# Designing an Antibody Fv Against a Ferredoxin Surface

The target was a ferredoxin from Gammaproteobacteria; ferredoxins are small iron-sulfur proteins that carry electrons. The binder was an antibody Fv, with its heavy chain marked H: and its light chain L:. Residues were numbered sequentially along each chain, not by an antibody scheme.

Target sequence: MAEFYVEINAQANGDHLVHNAACSLLPAKDGIRYLGSIASCASAVKKAAESFRQVNGCPQCATSCHIA

Starting Fv, heavy then light chain: VH: EVQLVESGGGLVQPDGSLRLSCAVSGYSITIDYNMNWIRQTPGKGLEWVASVYDGDETYYNPSVKGRITISRDGSKNTFYLQMNSLRAEDTAVYYCAKLRVGRSLFFFDVWGQGTLVTVSS VL: DIQLTQSPSSLSASVGDRVTITCRASKSVSKKYVNYLNWYQQKPGRAPKLLIYAASRLQSGVPSRFSGSGSGTDFTLTISSLQPEDFATYYCQQADIEPWTFGQGTKVEIK

Here is the predicted structure of the unmutated complex.
């Protein structure tokens, strides 16, 4: 289990990025939403998709769940 | 291009052990940790067996939990499936498959050719 | 766990026939923006190949005679005009909740 967050503001390409809590690219707390303690980035991306139409894994901390 | 090649299948006696390999080319498994094992039998069809995720987080189908371990070796760019206490119902073709996740994509994109495990009775 | 039940388990059809295969999930696999149901084709001796994702979206390189529909618990794969290369086994697969599960398959045979 790891702690996951989603960016509230979309990137330029429209992606709301999903990060684990240890990610060095994790924005300040007012720019993210806590997703929960989750087993995988796959499940974290899916949970974020309940709130945002376009979500993607962070290319640094969730590479298995990132589409370029 | 990404390619997956399974190996290590064969004939094994009940209660025996076998280690399957999934050799990866086209990317480094030290960057992308995700791999899945899916098996197929005439009777049960396709059945997800095990997954590994970032940080070597592993997840197993309850039907095989305690008998099967997924692992990886970054220096060989290879994932493994260690199978112990094998039973006749473990007879199947075993595939490794990469789950594609992101945006609306959530499916098994790249599959290996499969390797046959036969547990003799 | 989410169980998927396909109907029929097998069918015989002729080239040119319209073929319809259904998949029923034991729990909804629909979310606000995405239906998490996929369809795969498998020919003997080969690994499955993705045809349809998100219930209705056609994977790149898949002929337009394939289509998917449905939401919630009930989904359909349609082949509008069966071709010789379409004789295969078809599987639905849910991607909503781990563990990932597959339907039991539908074998499409030549009549």
């Amino acid at each position: 289990m790891a702690e996951f967050y989603v960016e509230i503001n979309a990137q330029a390409n429209g992606d709301h990025l999903v990060h684990n809590a240890a990610c060095s690219l994790l924005p300040a707390k007012d720019g993210i939403r806590y997703l929960g303690s989750i087993a995988s980035c796959a499940s974290a991306v899916k949970k974020a998709a309940e709130s945002f139409r376009q979500v993607n894994g962070c290319p640094q901390c969730a590479t298995s769940c990132h589409i370029a | 291009e990404v390619q997956l090649v399974e190996s290590g299948g064969g004939l094994v006696q009940p209660d025996g052990s076998l280690r399957l390999s999934c050799a990866v080319s086209g990317y480094s498994i030290t960057i992308d940790y995700n791999m899945n094992w899916i098996r197929q039998t005439p009777g049960k069809g396709l059945e997800w067996v095990a997954s590994v995720y970032d940080g070597d987080e592993t997840y197993y189908n309850p039907s095989v939990k305690g008998r099967i371990t997924i692992s990886r070796d970054g220096s060989k760019n290879t994932f493994y499936l260690q199978m112990n206490s094998l039973r006749a119902e473990d007879t199947a073709v075993y595939y490794c498959a990469k789950l594609r996740v992101g945006r609306s994509l959530f499916f098994f994109d790249v599959w290996g050719q499969g390797t046959l495990v036969t547990v003799s009775s | 766990d989410i169980q998927l039940t396909q109907s029929p388990s097998s069918l015989s059809a002729s080239v040119g026939d319209r073929v319809t295969i259904t998949c029923r999930a034991s729990k909804s696999v629909s979310k606000k923006y995405v239906n998490y149901l996929n369809w795969y084709q498998q020919k003997p001796g080969r690994a499955p190949k993705l045809l349809i994702y998100a219930a209705s979206r056609l994977q790149s390189g898949v002929p337009s005679r394939f289509s998917g529909s449905g939401s919630g618990t009930d989904f359909t794969l349609t082949i509008s005009s069966l071709q010789p290369e379409d004789f295969a086994t078809y599987y639905c697969q849910q991607a909503d909740i781990e563990p990932w599960t597959f339907g039991q398959g539908t074998k499409v045979e030549i009549k």

The site posed a mixed chemical problem. Target Ala42, Val45 and Ile67 offered small greasy patches, Lys46 a long charged side chain, Asp15 a negative charge, and Thr63 and Ser64 polar groups. Target Val55 also exposed backbone that could hydrogen-bond. In the starting model, the heavy chain covered most of this surface, while the light chain reached Lys46, Phe52 and Arg53.

Structures and binding effects alike were computed, and nothing here was measured. Each step was compared with the reference, meaning the best design so far.

## Step 1: H:R103N

H:Arg103, in CDR-H3, formed a salt bridge with target Asp15 and a backbone-to-backbone hydrogen bond with Val55. The substitution put a shorter, neutral asparagine there.

Grafting H:R103N onto the reference was predicted to loosen its grip on the target greatly, so the reference stood. The model could not place Asn103 dependably. A likely reason is that asparagine has no positive charge to pair with Asp15.

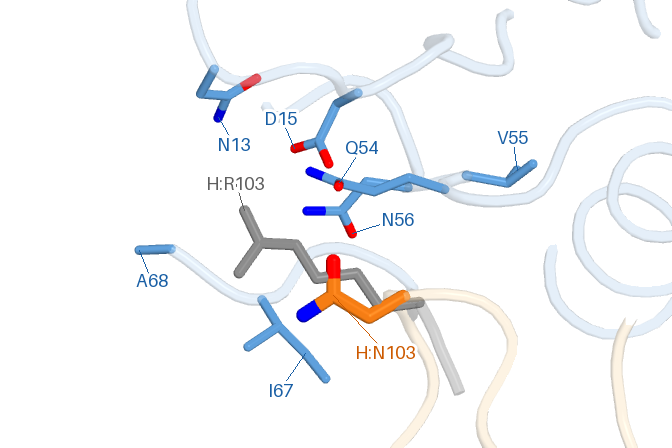
Close-up of H:R103N, with the old side chain in gray, the new one in orange, and target residues including Asp15 and Val55 in blue. Dashes in these pictures mark polar contacts in a single prediction; the text counts only contacts that most of the models share.

## Step 2: H:F106M/L:K31R/L:Y36R

H:Phe106 packed against target Ala42 and Lys46, and L:Tyr36 against Lys46. L:Lys31 only brushed Glu50. Methionine replaced the phenylalanine, and arginine replaced both light-chain residues.

A quick pass on this trio: it seemed likely to hurt binding, by the model's estimate, and the reference was kept. Met106 held Lys46 but lost Ala42. L:Arg36 hydrogen-bonded to the backbone of Lys46, yet the backbone bond from L:Ala95 to Lys46 disappeared. One plausible factor is the crowding of positive charge near Lys46, though the three changes were not separated.

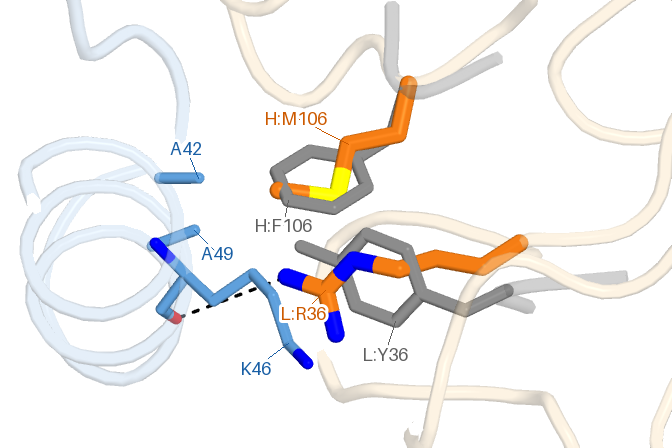
Close-up of L:Y36R and H:F106M near target Ala42, Lys46 and Ala49.

## Step 3: H:D32Y/L:Y33V

H:Asp32, in CDR-H1, hydrogen-bonded to target Ser64. L:Tyr33, in CDR-L1, packed on Phe52 and Arg53. Tyrosine and valine took their places.

The predicted effect on binding, judged against the reference, was a large reduction, and neither substitution was carried forward. Neither new side chain settled into a reliable position. Valine offers less surface than tyrosine and no ring, which may have cost contact with Phe52, but the pair cannot be split.

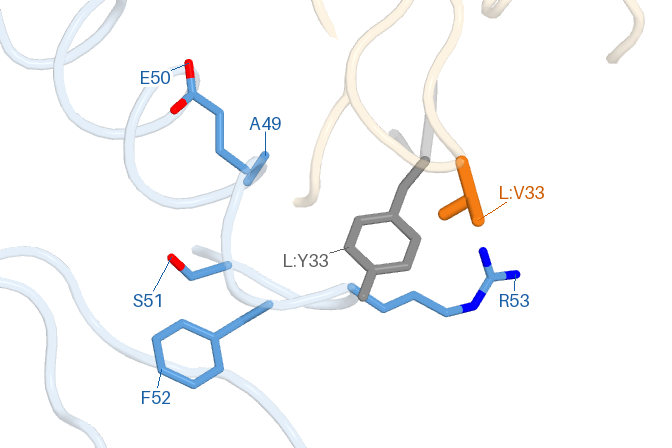
Close-up of L:Y33V near target Phe52 and Arg53.

## Step 4: L:Y36F

L:Tyr36 packed on target Lys46. Phenylalanine kept the ring and dropped the hydroxyl.

The L:Y36F variant was built from the reference; toward the target, it was the weaker binder by prediction, and it was set aside. Phe36 still packed on Lys46, and the heavy chain even gained contacts: H:Glu57 with Ala39, H:Ser104 with the Val55 backbone, and H:Phe106 with Val45. These contacts do not explain the result.

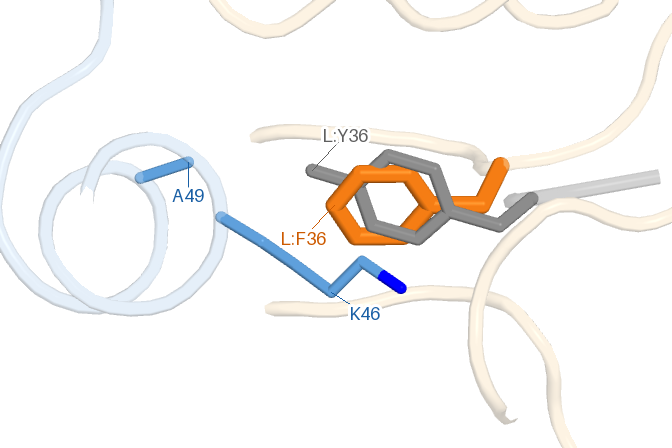
Close-up of L:Y36F near target Lys46 and Ala49.

## Step 5: H:R103G

The same H:Arg103, with its salt bridge to Asp15 and backbone bond to Val55, was replaced by glycine, which has no side chain at all.

Grafting H:R103G onto the reference was expected to loosen its grip on the target by a wide margin, so arginine stayed. Gly103 had no trustworthy placement. As with asparagine, the probable cost was the missing positive charge opposite Asp15.

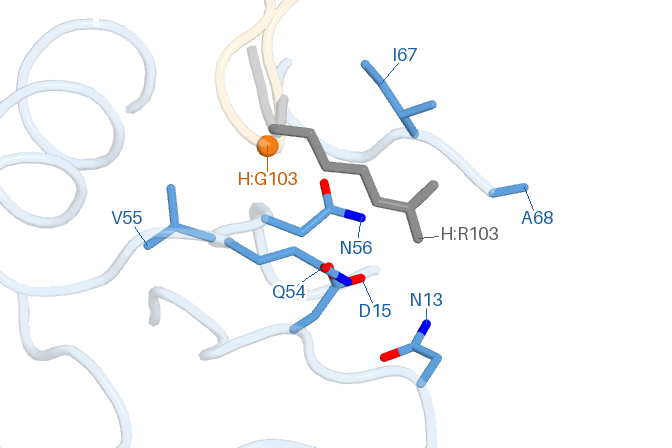
Close-up of H:R103G near target Asp15, Val55 and Asn56.

## Step 6: H:R103G/H:L105D

Glycine was tried again at 103, this time with aspartate replacing H:Leu105, which packed on target Ile67.

A quick pass on the pair: it seemed to hurt predicted binding badly, and the reference did not change. Neither residue was modelled with confidence. Glycine had already failed alone in the predictions; a charged aspartate facing greasy Ile67 probably did not help, but its own share is unknown.

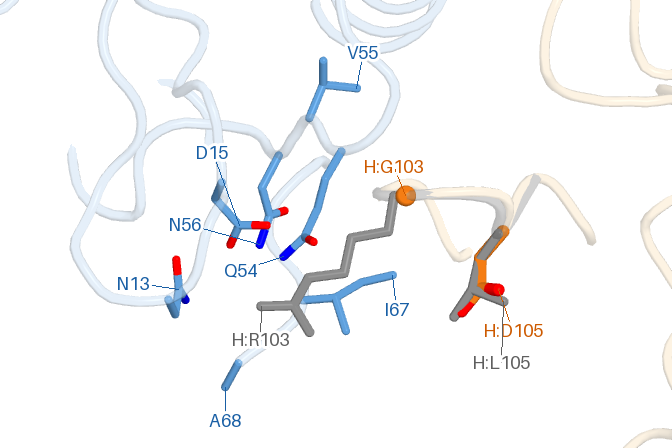
Close-up of H:R103G and H:L105D near target Asp15, Val55 and Ile67.

## Step 7: H:L105V

Here H:Leu105, still packed on Ile67, became valine, which is also greasy but shorter.

The effect on binding, judged against the reference, was a predicted improvement, so H:L105V was carried forward. Val105 kept its contact with Ile67, and H:Phe106 now also packed on Val45. That extra greasy contact may have contributed, though it is thin evidence for the whole gain.

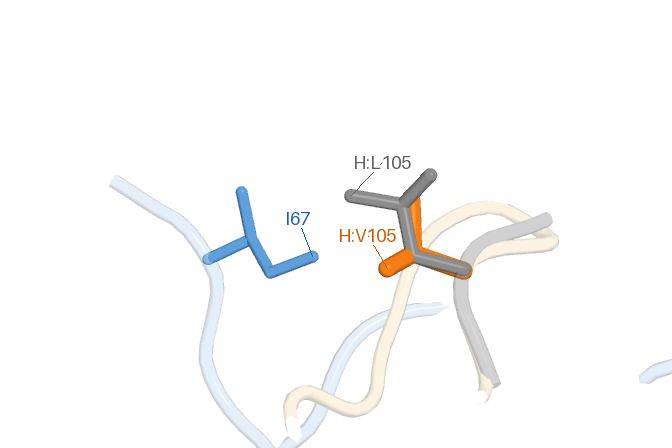
Close-up of H:L105V beside target Ile67.

## Step 8: H:L99V/H:R100L

H:Leu99 grazed Ser64, and H:Arg100 packed on Ile67. Valine and leucine replaced them.

This variant was built from the new reference; toward the target, it was predicted to be much the weaker binder, and both substitutions were dropped. Leu100 still packed on Ile67, Val99 had no lasting contact, and H:Phe106 lost Val45. These modest shifts do not account for so large a drop.

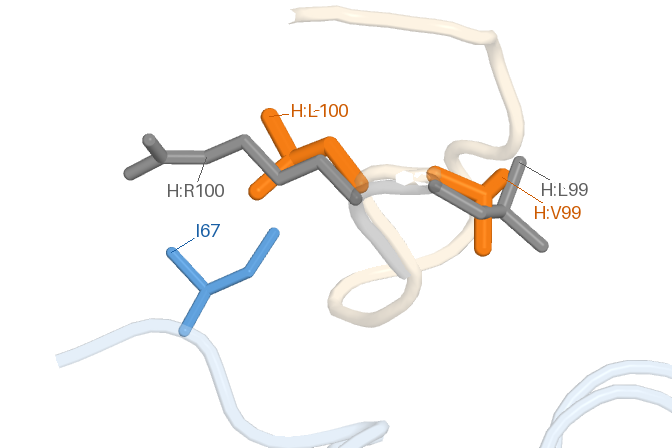
Close-up of H:R100L and H:L99V near target Ile67.

## Step 9: H:Y53F/H:D54E/H:S104A

In CDR-H2, H:Tyr53 packed on target Ser40 and H:Asp54 hydrogen-bonded to Ser64. H:Ser104 had no stable contact. Phenylalanine, glutamate and alanine were introduced together.

Grafting the trio onto the reference was predicted to loosen its grip on the target, and the reference held. Phe53 added packing on Ala42, and Glu54 bonded to both the side chain and backbone of Ser64. H:Phe106, however, lost Val45. The local gains sit oddly with the outcome, and no single substitution can be blamed.

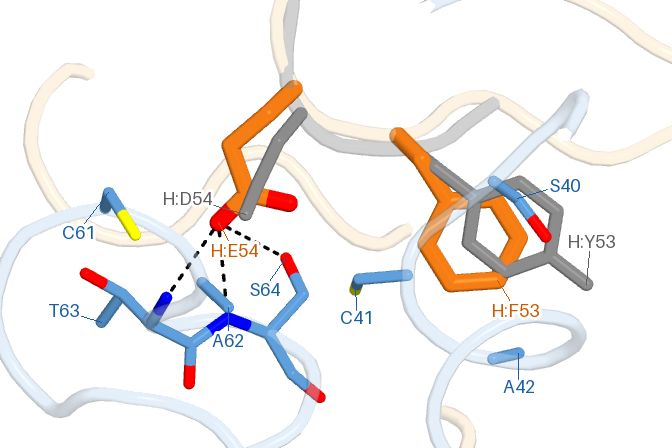
Close-up of H:D54E and H:Y53F near target Ser40, Ala42 and Ser64.

## Step 10: H:D32S/H:R103Y

H:Asp32 bonded to and packed on Ser64, while H:Arg103 held Asp15 and the Val55 backbone. Serine and tyrosine replaced them.

A quick pass on the pair: it seemed to hurt binding severely in the prediction, so both original residues remained. Neither replacement found a credible pose. Tyrosine is large but neutral, so it could not restore the charge pairing with Asp15; the effect of serine was not isolated.

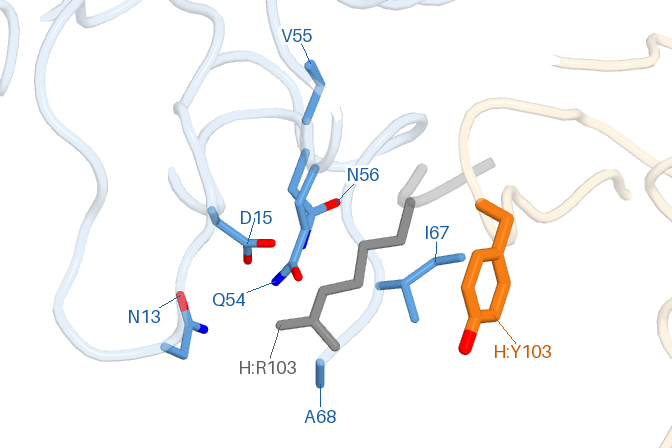
Close-up of H:R103Y, laid onto the earlier design's pose, near target Asp15, Val55 and Asn56.

## Step 11: H:Y53F/L:Y33D

H:Tyr53 packed on Ser40, and L:Tyr33 on Phe52 and Arg53. Phenylalanine and aspartate were substituted.

The predicted effect on binding, judged against the reference, was a severe reduction, and neither change was kept. Phe53 reached Ala42 and Cys65 as well as Ser40. L:Asp33 formed a salt bridge with Arg53 but no longer packed on Phe52, while L:Lys32 gained contact with Glu50. H:Glu57 lost its bond to the Met1 backbone. Perhaps the new charge pair did not repay the lost aromatic packing.

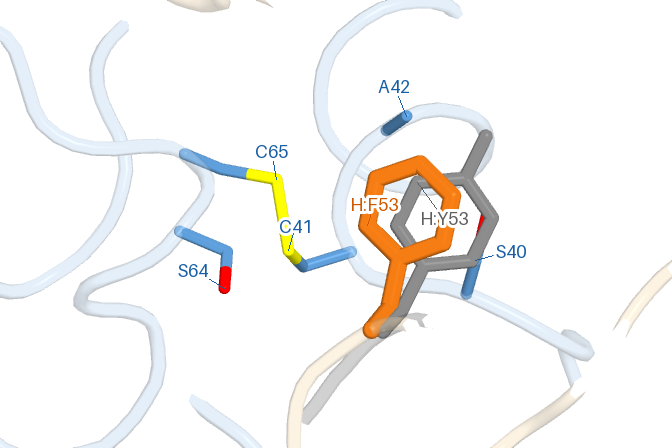
Close-up of H:Y53F near target Ser40, Ala42 and Cys65.

## Step 12: H:G102A/H:R103K

H:Gly102 lightly touched Val55, Asn56, Cys65 and Ile67, next to H:Arg103 with its salt bridge. Alanine added a small side chain at 102, and lysine kept the positive charge at 103.

The variant was built from the reference; toward the target, it was far the weaker binder in the prediction, and it went no further. Neither residue was placed convincingly. Charge at 103 was evidently not sufficient in this pairing, possibly because alanine is bulkier than glycine.

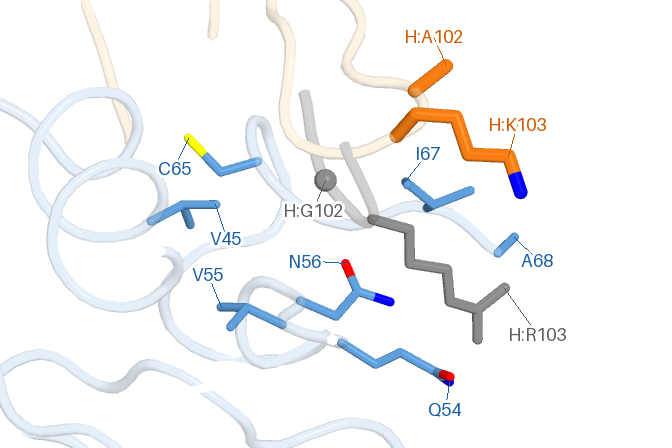
Close-up of H:R103K and H:G102A near target Val55, Asn56 and Ile67.

## Step 13: H:D54L/H:E57I/L:A95W

H:Asp54 bonded to Ser64, H:Glu57 to the Met1 backbone, and L:Ala95, through its own backbone, to Lys46. Leucine, isoleucine and tryptophan replaced them.

Grafting the trio onto the reference was predicted to loosen its grip on the target heavily, leaving the reference as it was. Leu54 found no stable partner, Ile57 packed on Ala39, and L:Trp95 kept its backbone bond while packing on Lys46. H:Phe106 lost both Val45 and Lys46. Leucine's side chain cannot hydrogen-bond to Ser64, a likely part of the cost.

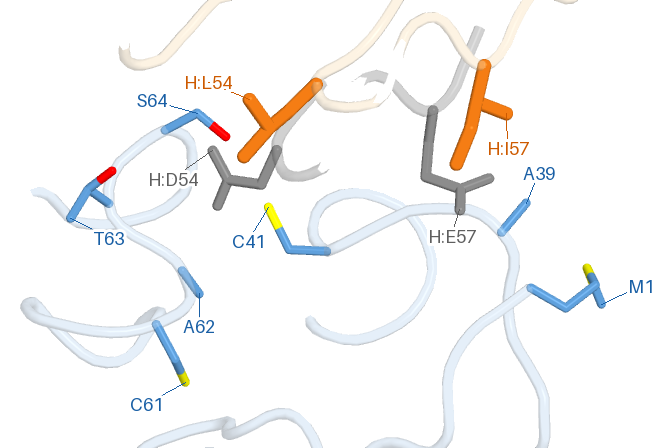
Close-up of H:D54L and H:E57I near target Met1, Ala39 and Ser64.

## Step 14: H:D32Q/H:E57W

H:Asp32 contacted Ser64, and H:Glu57 bonded to the Met1 backbone. Glutamine and tryptophan took over.

A quick pass on the pair: it seemed to help predicted binding, and both substitutions joined the reference. Trp57 packed on Met1 and Ala39, and Gln32 on Thr63. H:Ile31 also packed on Thr63, while H:Tyr33 and H:Asn34 bonded to Ser64; H:Phe106 lost Val45. Tryptophan's broad greasy surface plausibly suited Met1 and Ala39, but the pair shares the credit.

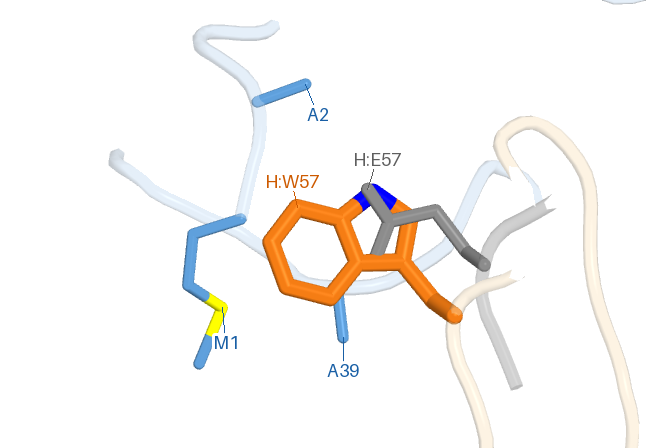
Close-up of H:E57W near target Met1, Ala2 and Ala39.

## Step 15: H:R103K

In this reference, H:Arg103 held Asp15 and the Val55 backbone and also packed on Asn56. Lysine was now tried alone.

The effect on binding, judged against the reference, was a predicted reduction, so arginine stayed. Lys103 kept the backbone bond and packed on Ile67, but the salt bridge was gone. Losing that charge pairing probably mattered.

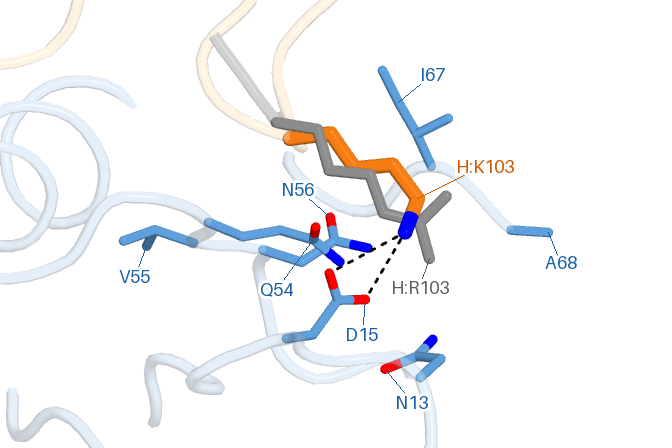
Close-up of H:R103K near target Asp15, Val55 and Ile67.

## Step 16: H:W57E/H:R103Y

H:Trp57 packed on Met1 and Ala39, and H:Arg103 kept its contacts with Asp15, Val55 and Asn56. Glutamate returned at 57, and tyrosine was placed at 103.

This variant was built from the reference; toward the target, it was predicted to be by far the weaker binder, and the reference was retained. Neither new residue had a dependable pose. Losing the positive charge opposite Asp15 again offers a likely partial reason.

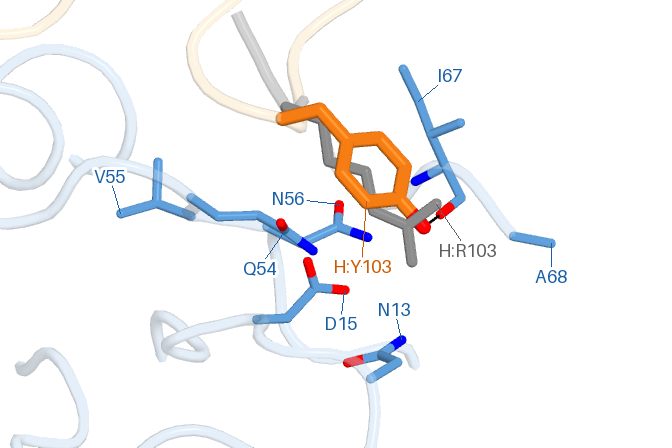
Close-up of H:R103Y near target Asp15, Val55 and Asn56.

## Step 17: H:R103K/H:V105L/L:Y36F

H:Arg103 made the contacts just described, H:Val105 packed on Ile67, and L:Tyr36 on Lys46. Lysine came in at 103, leucine returned at 105, and phenylalanine replaced the light-chain tyrosine.

Grafting the trio onto the reference was predicted to improve its grip on the target, and all three were carried forward. Lys103 now made the salt bridge with Asp15, bonded to the backbones of Val55 and Asn56, and packed on Gln54, Asn56 and Ile67. Leu105 had no lasting contact, and L:Phe36 still packed on Lys46. The regained charge pairing may have helped, but the gain belongs to the combination.

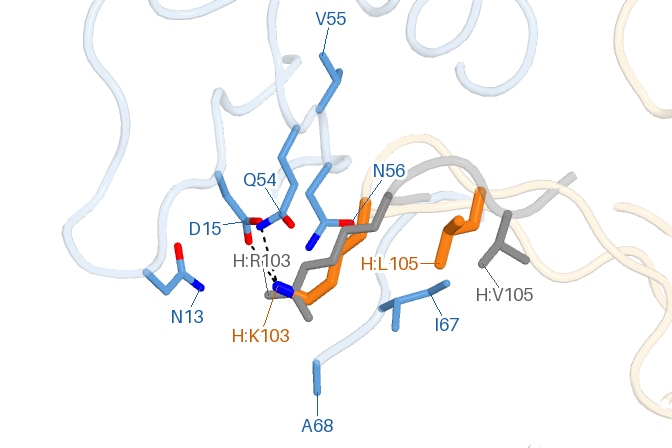
Close-up of H:R103K and H:V105L near target Asp15, Val55 and Ile67.

## Step 18: H:Y59N/H:S104Y

H:Tyr59 skimmed Ala39 and Ser43. H:Ser104 bonded to the Val55 backbone through both its backbone and its side chain. Asparagine and tyrosine replaced them.

A quick pass on the pair: it seemed to hurt predicted binding sharply, and neither was adopted. Tyr104 lost the bonds to Val55 and only skimmed Arg53; Asn59 held nothing steadily. H:Lys103 also lost some of its contacts. Tyrosine's bulk may have been a poor fit where small serine had sat.

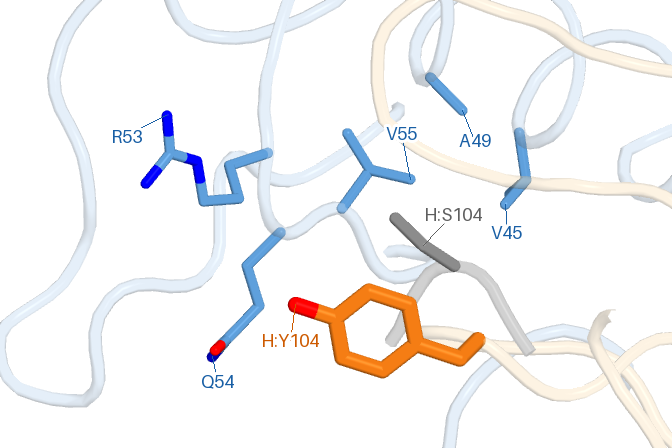
Close-up of H:S104Y near target Arg53, Gln54 and Val55.

## The final design

The best design was the reference from step 17, predicted to bind far better than the start. It differed from the start by H:D32Q, H:E57W, H:R103K and L:Y36F, with leucine back at H:105.

Final Fv, heavy then light chain: VH: EVQLVESGGGLVQPDGSLRLSCAVSGYSITIQYNMNWIRQTPGKGLEWVASVYDGDWTYYNPSVKGRITISRDGSKNTFYLQMNSLRAEDTAVYYCAKLRVGKSLFFFDVWGQGTLVTVSS VL: DIQLTQSPSSLSASVGDRVTITCRASKSVSKKYVNFLNWYQQKPGRAPKLLIYAASRLQSGVPSRFSGSGSGTDFTLTISSLQPEDFATYYCQQADIEPWTFGQGTKVEIK

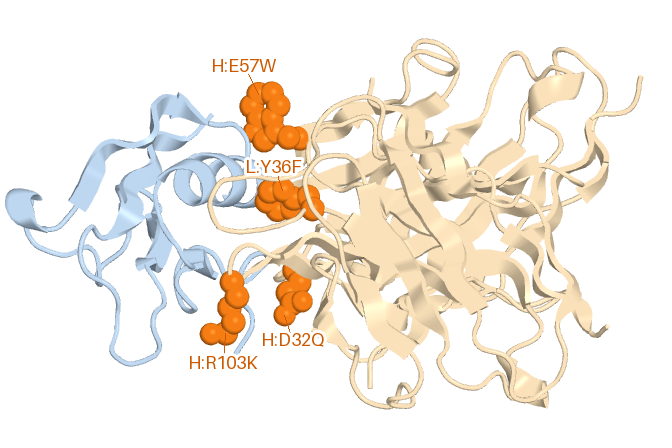
The whole final complex, with the target in pale blue, the binder in pale orange, and the side chains that differ from the start as orange spheres.

## What this target wants from a binder

The predictions favor a positive charge at H:103, facing target Asp15. Neutral asparagine and glycine each failed there alone, and tyrosine failed in combinations. Lysine depended on context: it lost alone and won only alongside H:V105L and L:Y36F.

Beside it, a small residue at H:104 that can bond to the Val55 backbone looks favorable, and glycine at H:102 is the cautious choice. H:105 favors a greasy side chain, with valine or leucine preferred according to the surroundings. Phenylalanine at H:106 suits the patch formed by Ala42, Val45 and Lys46.

In CDR-H2, a broad aromatic at H:57 appears to suit Met1 and Ala39, though it was credited only together with H:D32Q. Polar residues at H:32 and H:54 fit the neighborhood of Thr63 and Ser64, but polarity alone did not guarantee success. On the light chain, an aromatic at L:33 suits Phe52 and Arg53, and one at L:36 suits Lys46.

The predictions advise against removing the charge opposite Asp15, adding bulk beside Val55, or judging a substitution by its new contacts alone. Several variants gained contacts and were still predicted to bind less well.